Mutating a minibinder against a bacterial adenylyltransferase

The target is a probable nicotinate-nucleotide adenylyltransferase from bacteria.

Target sequence: MVQAAKKIQKIGLLGGTFDPVHNGHLAVANHAMQDLVLDAVWFIPASLPPHKAGHGDGREITGFTHRIAMLERAISHYPSFVVSDIEAQRPAPSYSIDTINILLQRIGEQVDLYFIIGADAFLEIDTWKRFRELPDLVNFVIISRPGFPPGKVEAVMRRAFAGYEYEPLTETWSSAHGRGSFILQHMEPVPISSTKIRERVRGGKDISGLVPPAVEDYIKKQKLYVK

Starting binder sequence: MLIEEMSKEEKKEYLLLQKANQMILELSFEFVKIYDKAEDTGKASPETWKELKEGQGELNEAERRISEESEAVLKVLEKIKEKAKKLYKKVF

Modelled complex:
């Protein structure tokens, strides 16, 4: 069977609110894709929660259609990036385990999923719904920054995931039982956040360079983030 | 689409675009750092601010063209990179 055997696709998953998507998100996705030689990275915007930000300090999350439109524009020149609206297709709340299971069902063939997560968020992974089952479904790519406290990822690994061994040269926790790996990656701090962008637009300040120009055009045309 | 299934020509074009996208992201972060430093310290002259705006505009234009002309955009990005290095020295 010459060339009949298919290689298993390696697909990164990057979840977030993306309000808006910005160059920091693209850099994280690009870094993971290049370092692990991923075939694609799927951007998965969160659905709106049932209780919107109108409770509390008055900050409102931008509608799902706008966040998708901004993502589509942001990734238009990245051939391996994909936007998925999967979380809008299910009742809230959308838990990562449920989203991952639906993705696997839709793909319908074997894939290697790489769940991309920041180190700070990973410290709370054991609060996620059915978190012990997650490495049965995905590998993890843990993005760390300079100044992140050493040993905190290891502490989470020891308390949350049995049967893993650490490989110092690759900075990877692997299971002898063929479950997903936890891969630590180091990335320079990204000086961009969605909060900074929203604040700058509200204050009439320039956001050029914080987002792709097509996203900046969209924000301006749709008058997003103005009071 | 598996990278291993790409033709030699498709892989070359993919890698050029990938390199250009990476340079755009790196340069955008350099401009953000320079802008933030200049704003925080007050060390940038009006001419330096003009050069910052022009450099950012050139980077934006390169990004708008990238999917059509990856190789040509790479040449433009190298020139923008040299401008960013000079601006960095003016504020750091």
């Amino acid at each position: 069977m010459v060339q009949a055997a298919k290689k298993i696709q390696k697909i990164g998953l990057l979840g977030g609110t993306f309000d808006p998507v910005h160059n920091g998100h693209l850099a994280v996705a690009n870094h993971a894709m290049q370092d692990l030689v991923l075939d694609a990275v799927w951007f998965i915007p969160a659905s709106l929660p049932p209780h919107k930000a109108g409770h509390g300090d008055g900050r409102e999350i931008t509608g799902f259609t706008h966040r998708i439109a901004m993502l589509e524009r942001a990734i238009s020149h990245y051939p391996s990036f994909v936007v998925s609206d999967i979380e809008a297709q299910r009742p809230a709340p959308s838990y990562s385990i449920d989203t991952i299971n639906i993705l696997l069902q839709r793909i319908g063939e074997q894939v290697d999923l790489y769940f991309i997560i920041g180190a700070d968020a990973f410290l709370e992974i054991d609060t996620w719904k059915r978190f012990r089952e997650l490495p049965d479904l995905v590998n993890f790519v843990i993005i760390s920054r300079p100044g992140f406290p050493p040993g905190k990822v290891e502490a989470v690994m020891r308390r949350a995931f049995a049967g893993y061994e650490y490989e110092p040269l690759t900075e990877t926790w692997s299971s002898a039982h063929g479950r997903g790996s936890f891969i630590l990656q180091h990335m320079e701090p990204v000086p961009i956040s969605s909060t900074k962008i929203r604040e700058r637009v509200r204050g009439g300040k320039d956001i050029s360079g914080l987002v792709p120009p097509a996203v900046e055009d969209y924000i301006k045309k749709q008058k997003l983030y103005v009071k | 689409m598996l990278i291993e299934e790409m033709s030699k020509e498709e892989k070359k074009e993919y890698l050029l675009l990938q390199k250009a996208n990476q340079m755009i992201l790196e340069l955008s972060f350099e401009f953000v750092k320079i802008y933030d430093k200049a704003e925080d310290t007050g060390k940038a002259s009006p001419e330096t601010w003009k050069e910052l705006k022009e450099g950012q505009g050139e980077l934006n234009e390169a990004e708008r063209r990238i999917s059509e002309e990856s190789e040509a955009v790479l040449k433009v990005l190298e020139k923008i990179k040299e401008k960013a290095k000079k601006l960095y020295k003016k504020v750091f």

All structures here are computer models, and every binding outcome is predicted from them rather than measured.

1. K8P puts proline in the binder's first helix, replacing a lysine that has no lasting contact with the target. The variant's predicted grip neither tightens nor loosens, and the starting binder remains the parent sequence. The proline also stays clear of the target, which probably explains the indifference.

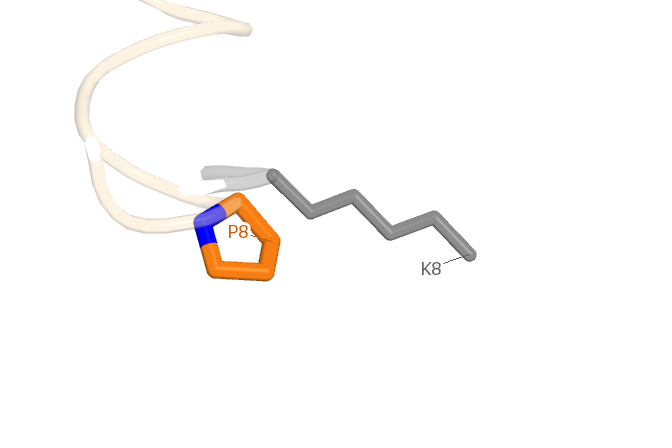
Binder mutation K8P, with the old side chain gray and the new one orange; target residues, blue in close-ups, are too distant to appear. These views use one predicted model apiece and draw its polar contacts as dashes; the description keeps to bonds found in a majority of the models.

2. Q22N+E39F changes two first-helix residues: Q22 hydrogen-bonds to target N30, and E39 grazes target R200. The pair seems to leave predicted affinity intact and is not adopted. The asparagine bonds to target N30 and Q34, while the phenylalanine finds no regular partner. A shorter amide apparently serves this polar patch equally well.

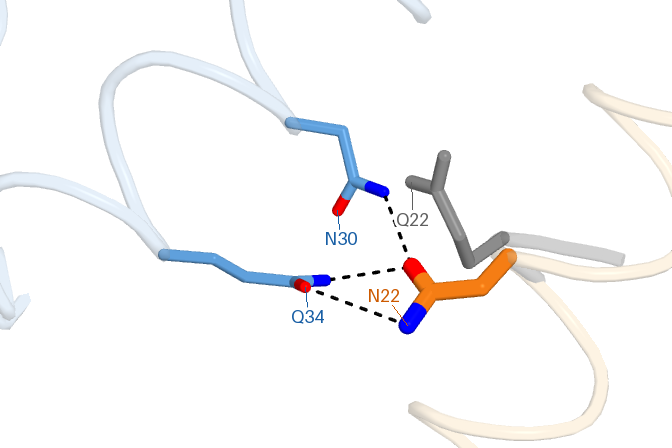
Binder mutation Q22N beside target N30 and Q34.

3. E63K reverses the charge of a second-helix glutamate that hydrogen-bonds to target H77 and rests against H77, P212 and P213. A quick computed pass suggests that it badly hurts binding, so the parent sequence stands. Lysine retains only the P213 contact. It cannot accept a hydrogen bond from histidine, a likely reason for the loss.

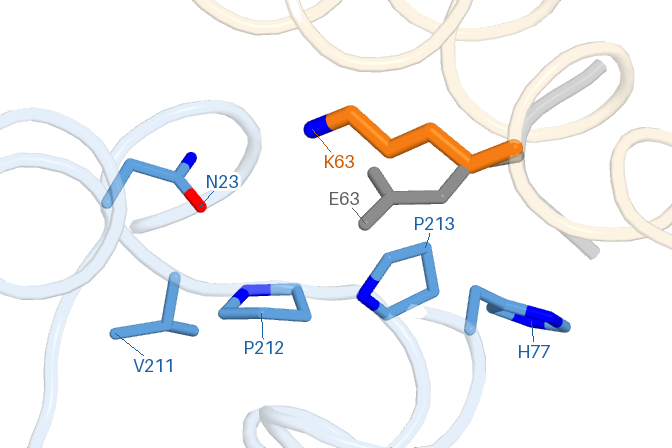
Binder mutation E63K among target H77, P212 and P213.

4. L17I alters a first-helix leucine lying against target P79. In silico, the variant's affinity improves over the parent sequence, and L17I is carried forward. Isoleucine touches the same proline. Its branching may fit the ring better, but the contacts alone do not explain the gain.

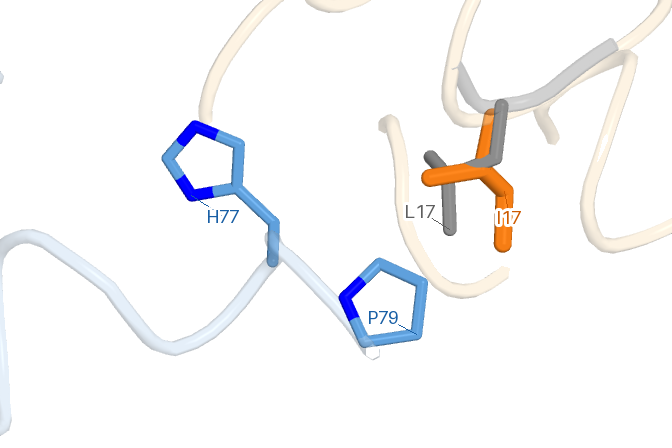
Binder mutation L17I near target H77 and P79.

5. L25G+I66F changes both helices. Binder L25 nestles among target N23, L26, A27, N30 and Y78, while I66 leans on target H77. The predicted grip loosens sharply, and the design is dropped. The model cannot place this binder reliably, so its new contacts are unknown. Glycine plausibly leaves a cavity and weakens the helix, though the bulky phenylalanine may share the blame.

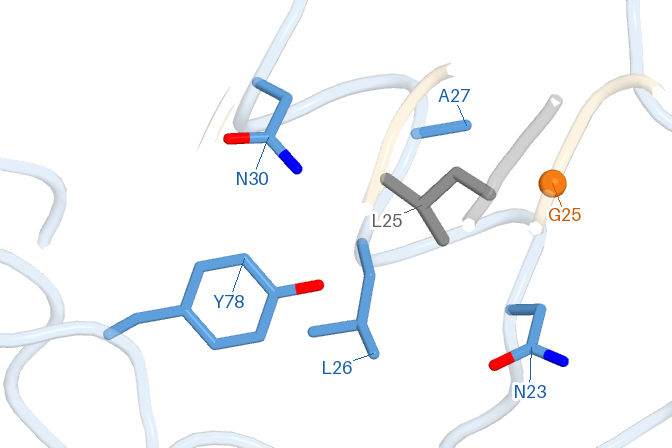
Binder mutation L25G with target N23, L26, A27, N30 and Y78.

6. S28M+E63D enlarges first-helix S28, which skims target N23 and G209, and shortens the glutamate bonded to target H77. Modeled affinity seems intact, and the parent sequence is retained. Methionine settles against G209, and aspartate bonds to H77 through both side chain and backbone, although binder I17 loses target P79. Keeping a carboxylate may matter more than its exact reach.

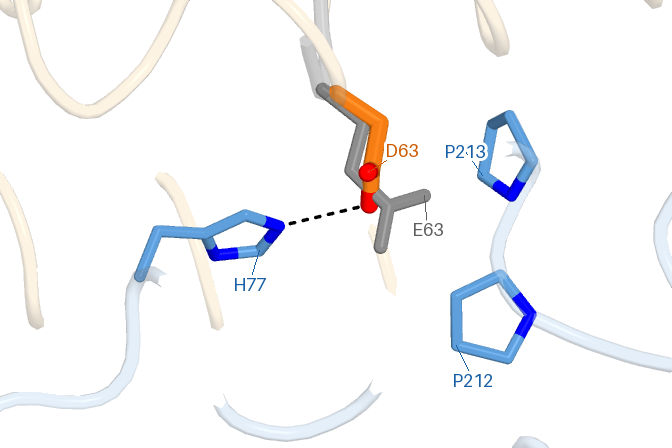
Binder mutation E63D beside target H77, P212 and P213.

7. E39L+E63G removes two binder carboxylates: E39, which in the present parent sequence forms a salt bridge with target R200, and E63, the partner of target H77. On a quick pass, predicted binding seems to suffer greatly, and neither mutation is kept. Leucine makes no persistent contact, and glycine holds H77 only through its backbone. Design 3 points to position 63 as the likelier cause, but the lost bridge may contribute.

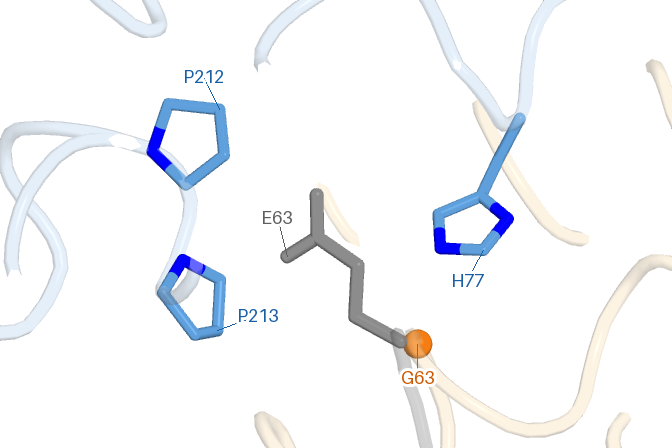
Binder mutation E63G near target H77, P212 and P213.

8. S28A+Q56F replaces the serine near target N23 and G209 and a second-helix glutamine resting on target S208. In silico, affinity is on par with the parent sequence, which stays. Both new side chains meet G209, and phenylalanine keeps S208. The added packing may be offset by losses elsewhere, including the hydrogen bond from binder N60 to S208.

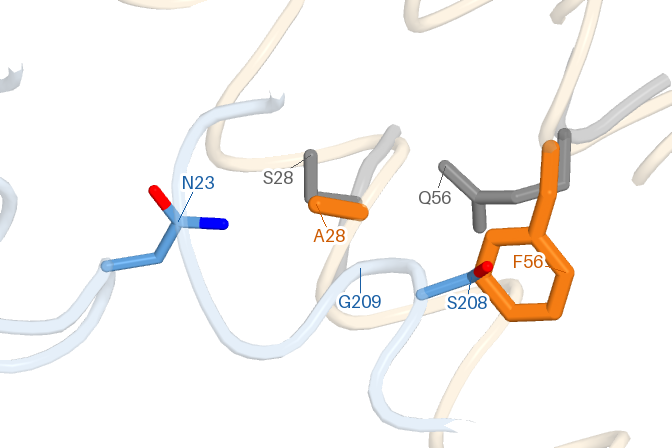
Binder mutations S28A+Q56F with target N23, S208 and G209.

9. Y35R replaces a first-helix tyrosine in glancing contact with target R200 and D206. The modeled grip is neither tighter nor looser, and the mutation is set aside. Arginine forms a salt bridge with D206 and bonds to the backbone of target S208, but it also approaches the positive R200. Attraction and repulsion may roughly cancel.

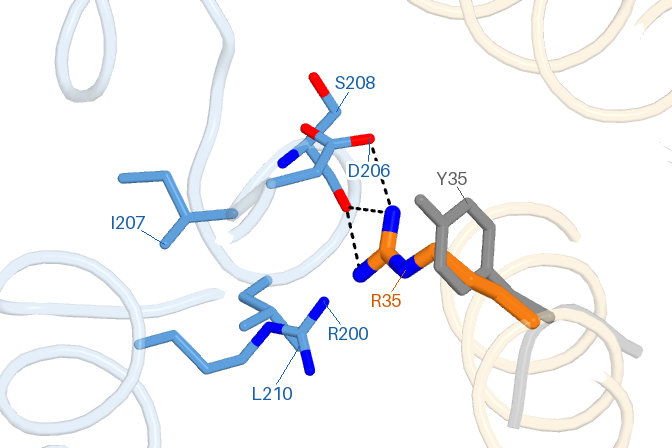
Binder mutation Y35R among target R200, D206 and S208.

10. S28A+Q56L again changes the binder serine bordering target N23 and G209 and the glutamine on target S208. The pair seems to leave computed affinity unchanged and is not carried forward. Alanine only brushes the serine's neighbors, and leucine takes over the S208 contact, suggesting that neither original polar group is essential.

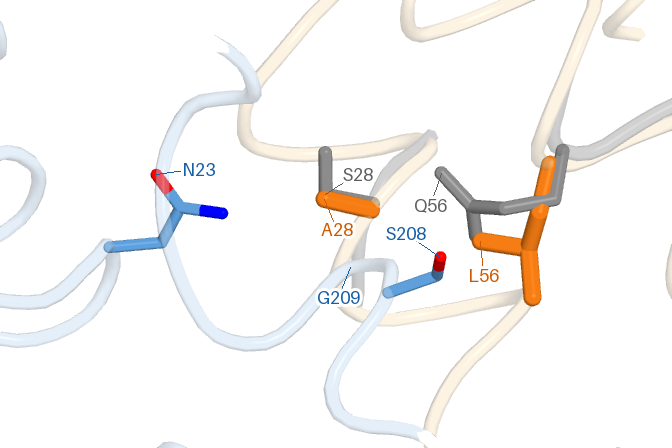
Binder mutations S28A+Q56L with target N23, S208 and G209.

11. F29I shrinks a first-helix residue that spans target N23, A27, V190 and I192. A quick computed pass finds it apparently binding-neutral, and the parent sequence holds. Isoleucine reaches only V190, while binder Q56 gains target G209. The contacts do not make clear why shedding so much packing costs so little.

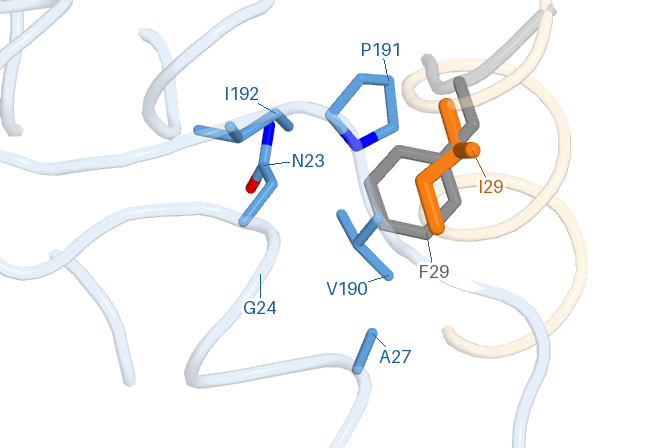
Binder mutation F29I among target N23, A27, V190 and I192.

12. Q18Y+E63Y substitutes tyrosine for first-helix Q18, on the fringe of target N30, M33, Q34 and S80, and for the glutamate bonded to target H77. In silico, affinity declines relative to the parent sequence, and the pair is discarded. Binder Y18 meets M33, and Y63 still lies against target H77, P212 and P213, but bonds to H77 only through its backbone. Packing may be an incomplete substitute for the carboxylate, though the two mutations are not separated.

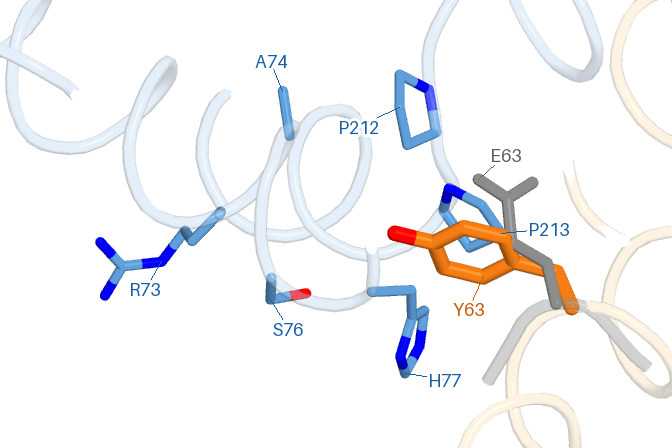
Binder mutation E63Y beside target H77, P212 and P213.

13. E4K+N21V changes a binder loop glutamate touching target K7 and a first-helix asparagine that bonds to the backbone of target H77 and contacts Y78. The predicted grip loosens, so the parent sequence remains. Lysine scarcely reaches K7, and valine keeps Y78 but loses the hydrogen bond. The side chain of binder E63 also lets go of H77. Disturbed bonding around this histidine is a plausible cause, as is repulsion between the lysines.

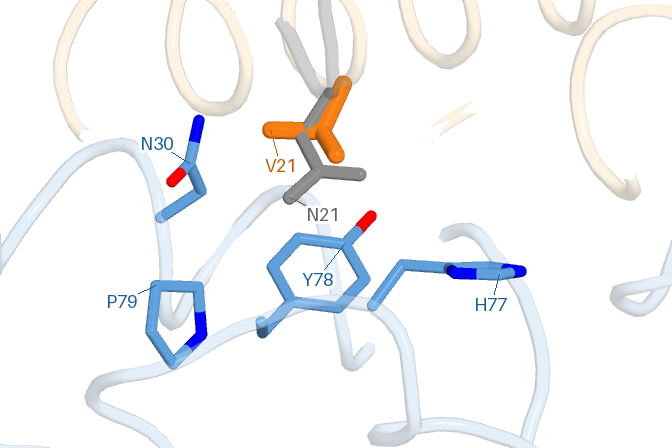
Binder mutation N21V near target H77, Y78 and P79.

14. Y35N+R64M alters the tyrosine loosely adjoining target R200 and D206, and second-helix R64, which rests on target P213 and forms a salt bridge with D217. Predicted affinity seems unaffected, and neither mutation is adopted. Asparagine grazes R200, and methionine keeps P213 without the bridge. That bridge may be dispensable, or a new one between binder K53 and target D206 may compensate.

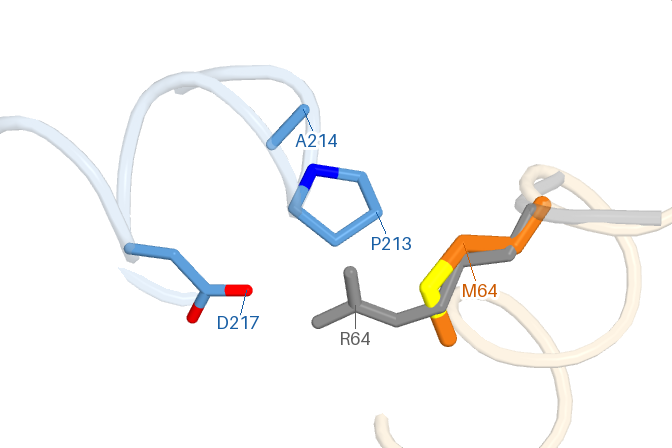
Binder mutation R64M with target P213, A214 and D217.

15. Q22L+F29V removes the binder amide bonded to target N30 and the ring lying across target N23, A27, V190 and I192. On a quick pass, the pair seems neutral for predicted binding, and the parent sequence is unchanged. Leucine hardly meets N30, and valine contacts only V190. As in design 11, a smaller hydrophobic residue appears sufficient at position 29.

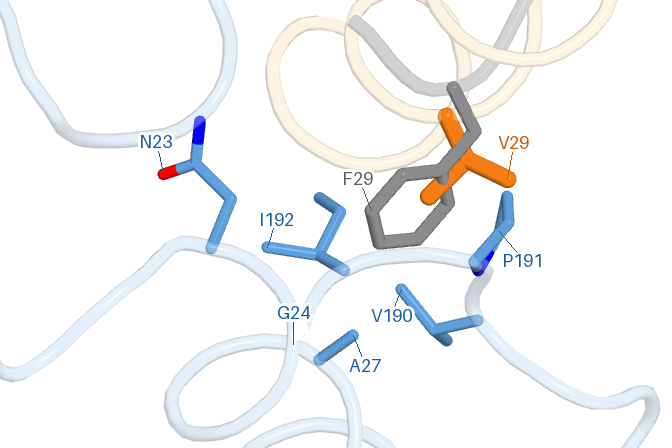
Binder mutation F29V among target N23, A27, V190 and I192.

16. Q56L+E69D replaces the glutamine on target S208 and shortens a binder loop glutamate with no stable target contact. In silico, affinity improves over the parent sequence, and both mutations are kept. Leucine stays on S208, aspartate remains off the interface, and binder V32 gains target G209. Design 10 has the same leucine and the same added contact without a benefit, so the contacts do not explain the gain, and neither mutation can be credited alone.

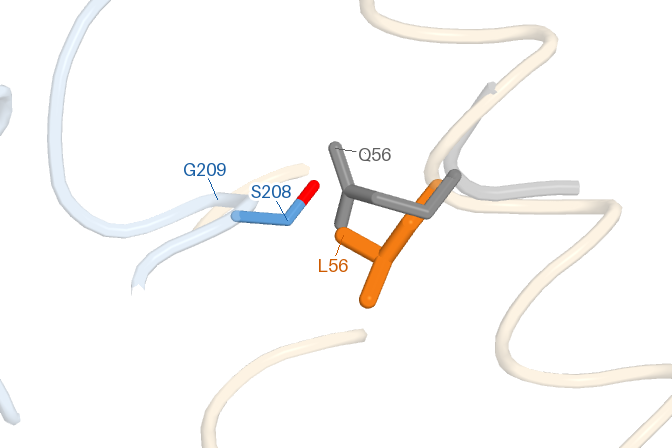
Binder mutation Q56L beside target S208 and G209.

The best design overall is L17I+Q56L+E69D. Its interface is modeled with confidence, and it is predicted to bind far better than the starting binder.

Final binder sequence: MLIEEMSKEEKKEYLLIQKANQMILELSFEFVKIYDKAEDTGKASPETWKELKEGLGELNEAERRISEDSEAVLKVLEKIKEKAKKLYKKVF

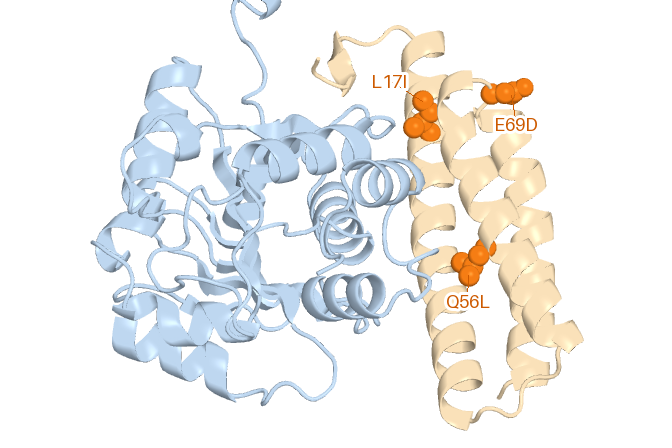
The final complex, with the target pale blue, the binder pale orange and the side chains changed by L17I+Q56L+E69D as orange spheres.

The predictions favor a binder that satisfies target H77, with a carboxylate at binder position 63 and, less certainly, a hydrogen-bonding amide at 21. They favor isoleucine over leucine at 17, against target P79, and probably a substantial hydrophobic side chain at 25, where leucine fits among target L26, A27 and Y78. Leucine at 56, on target S208, is favored in combination with aspartate at 69.

Binder position 29 accepts smaller hydrophobic residues, and positions 22, 28, 35 and 64 tolerate the replacements tried, with no predicted gain. The clearest thing to avoid is lysine at 63. Glycine or tyrosine there, glycine at 25 and valine at 21 are also suspect, although each appears only alongside another mutation.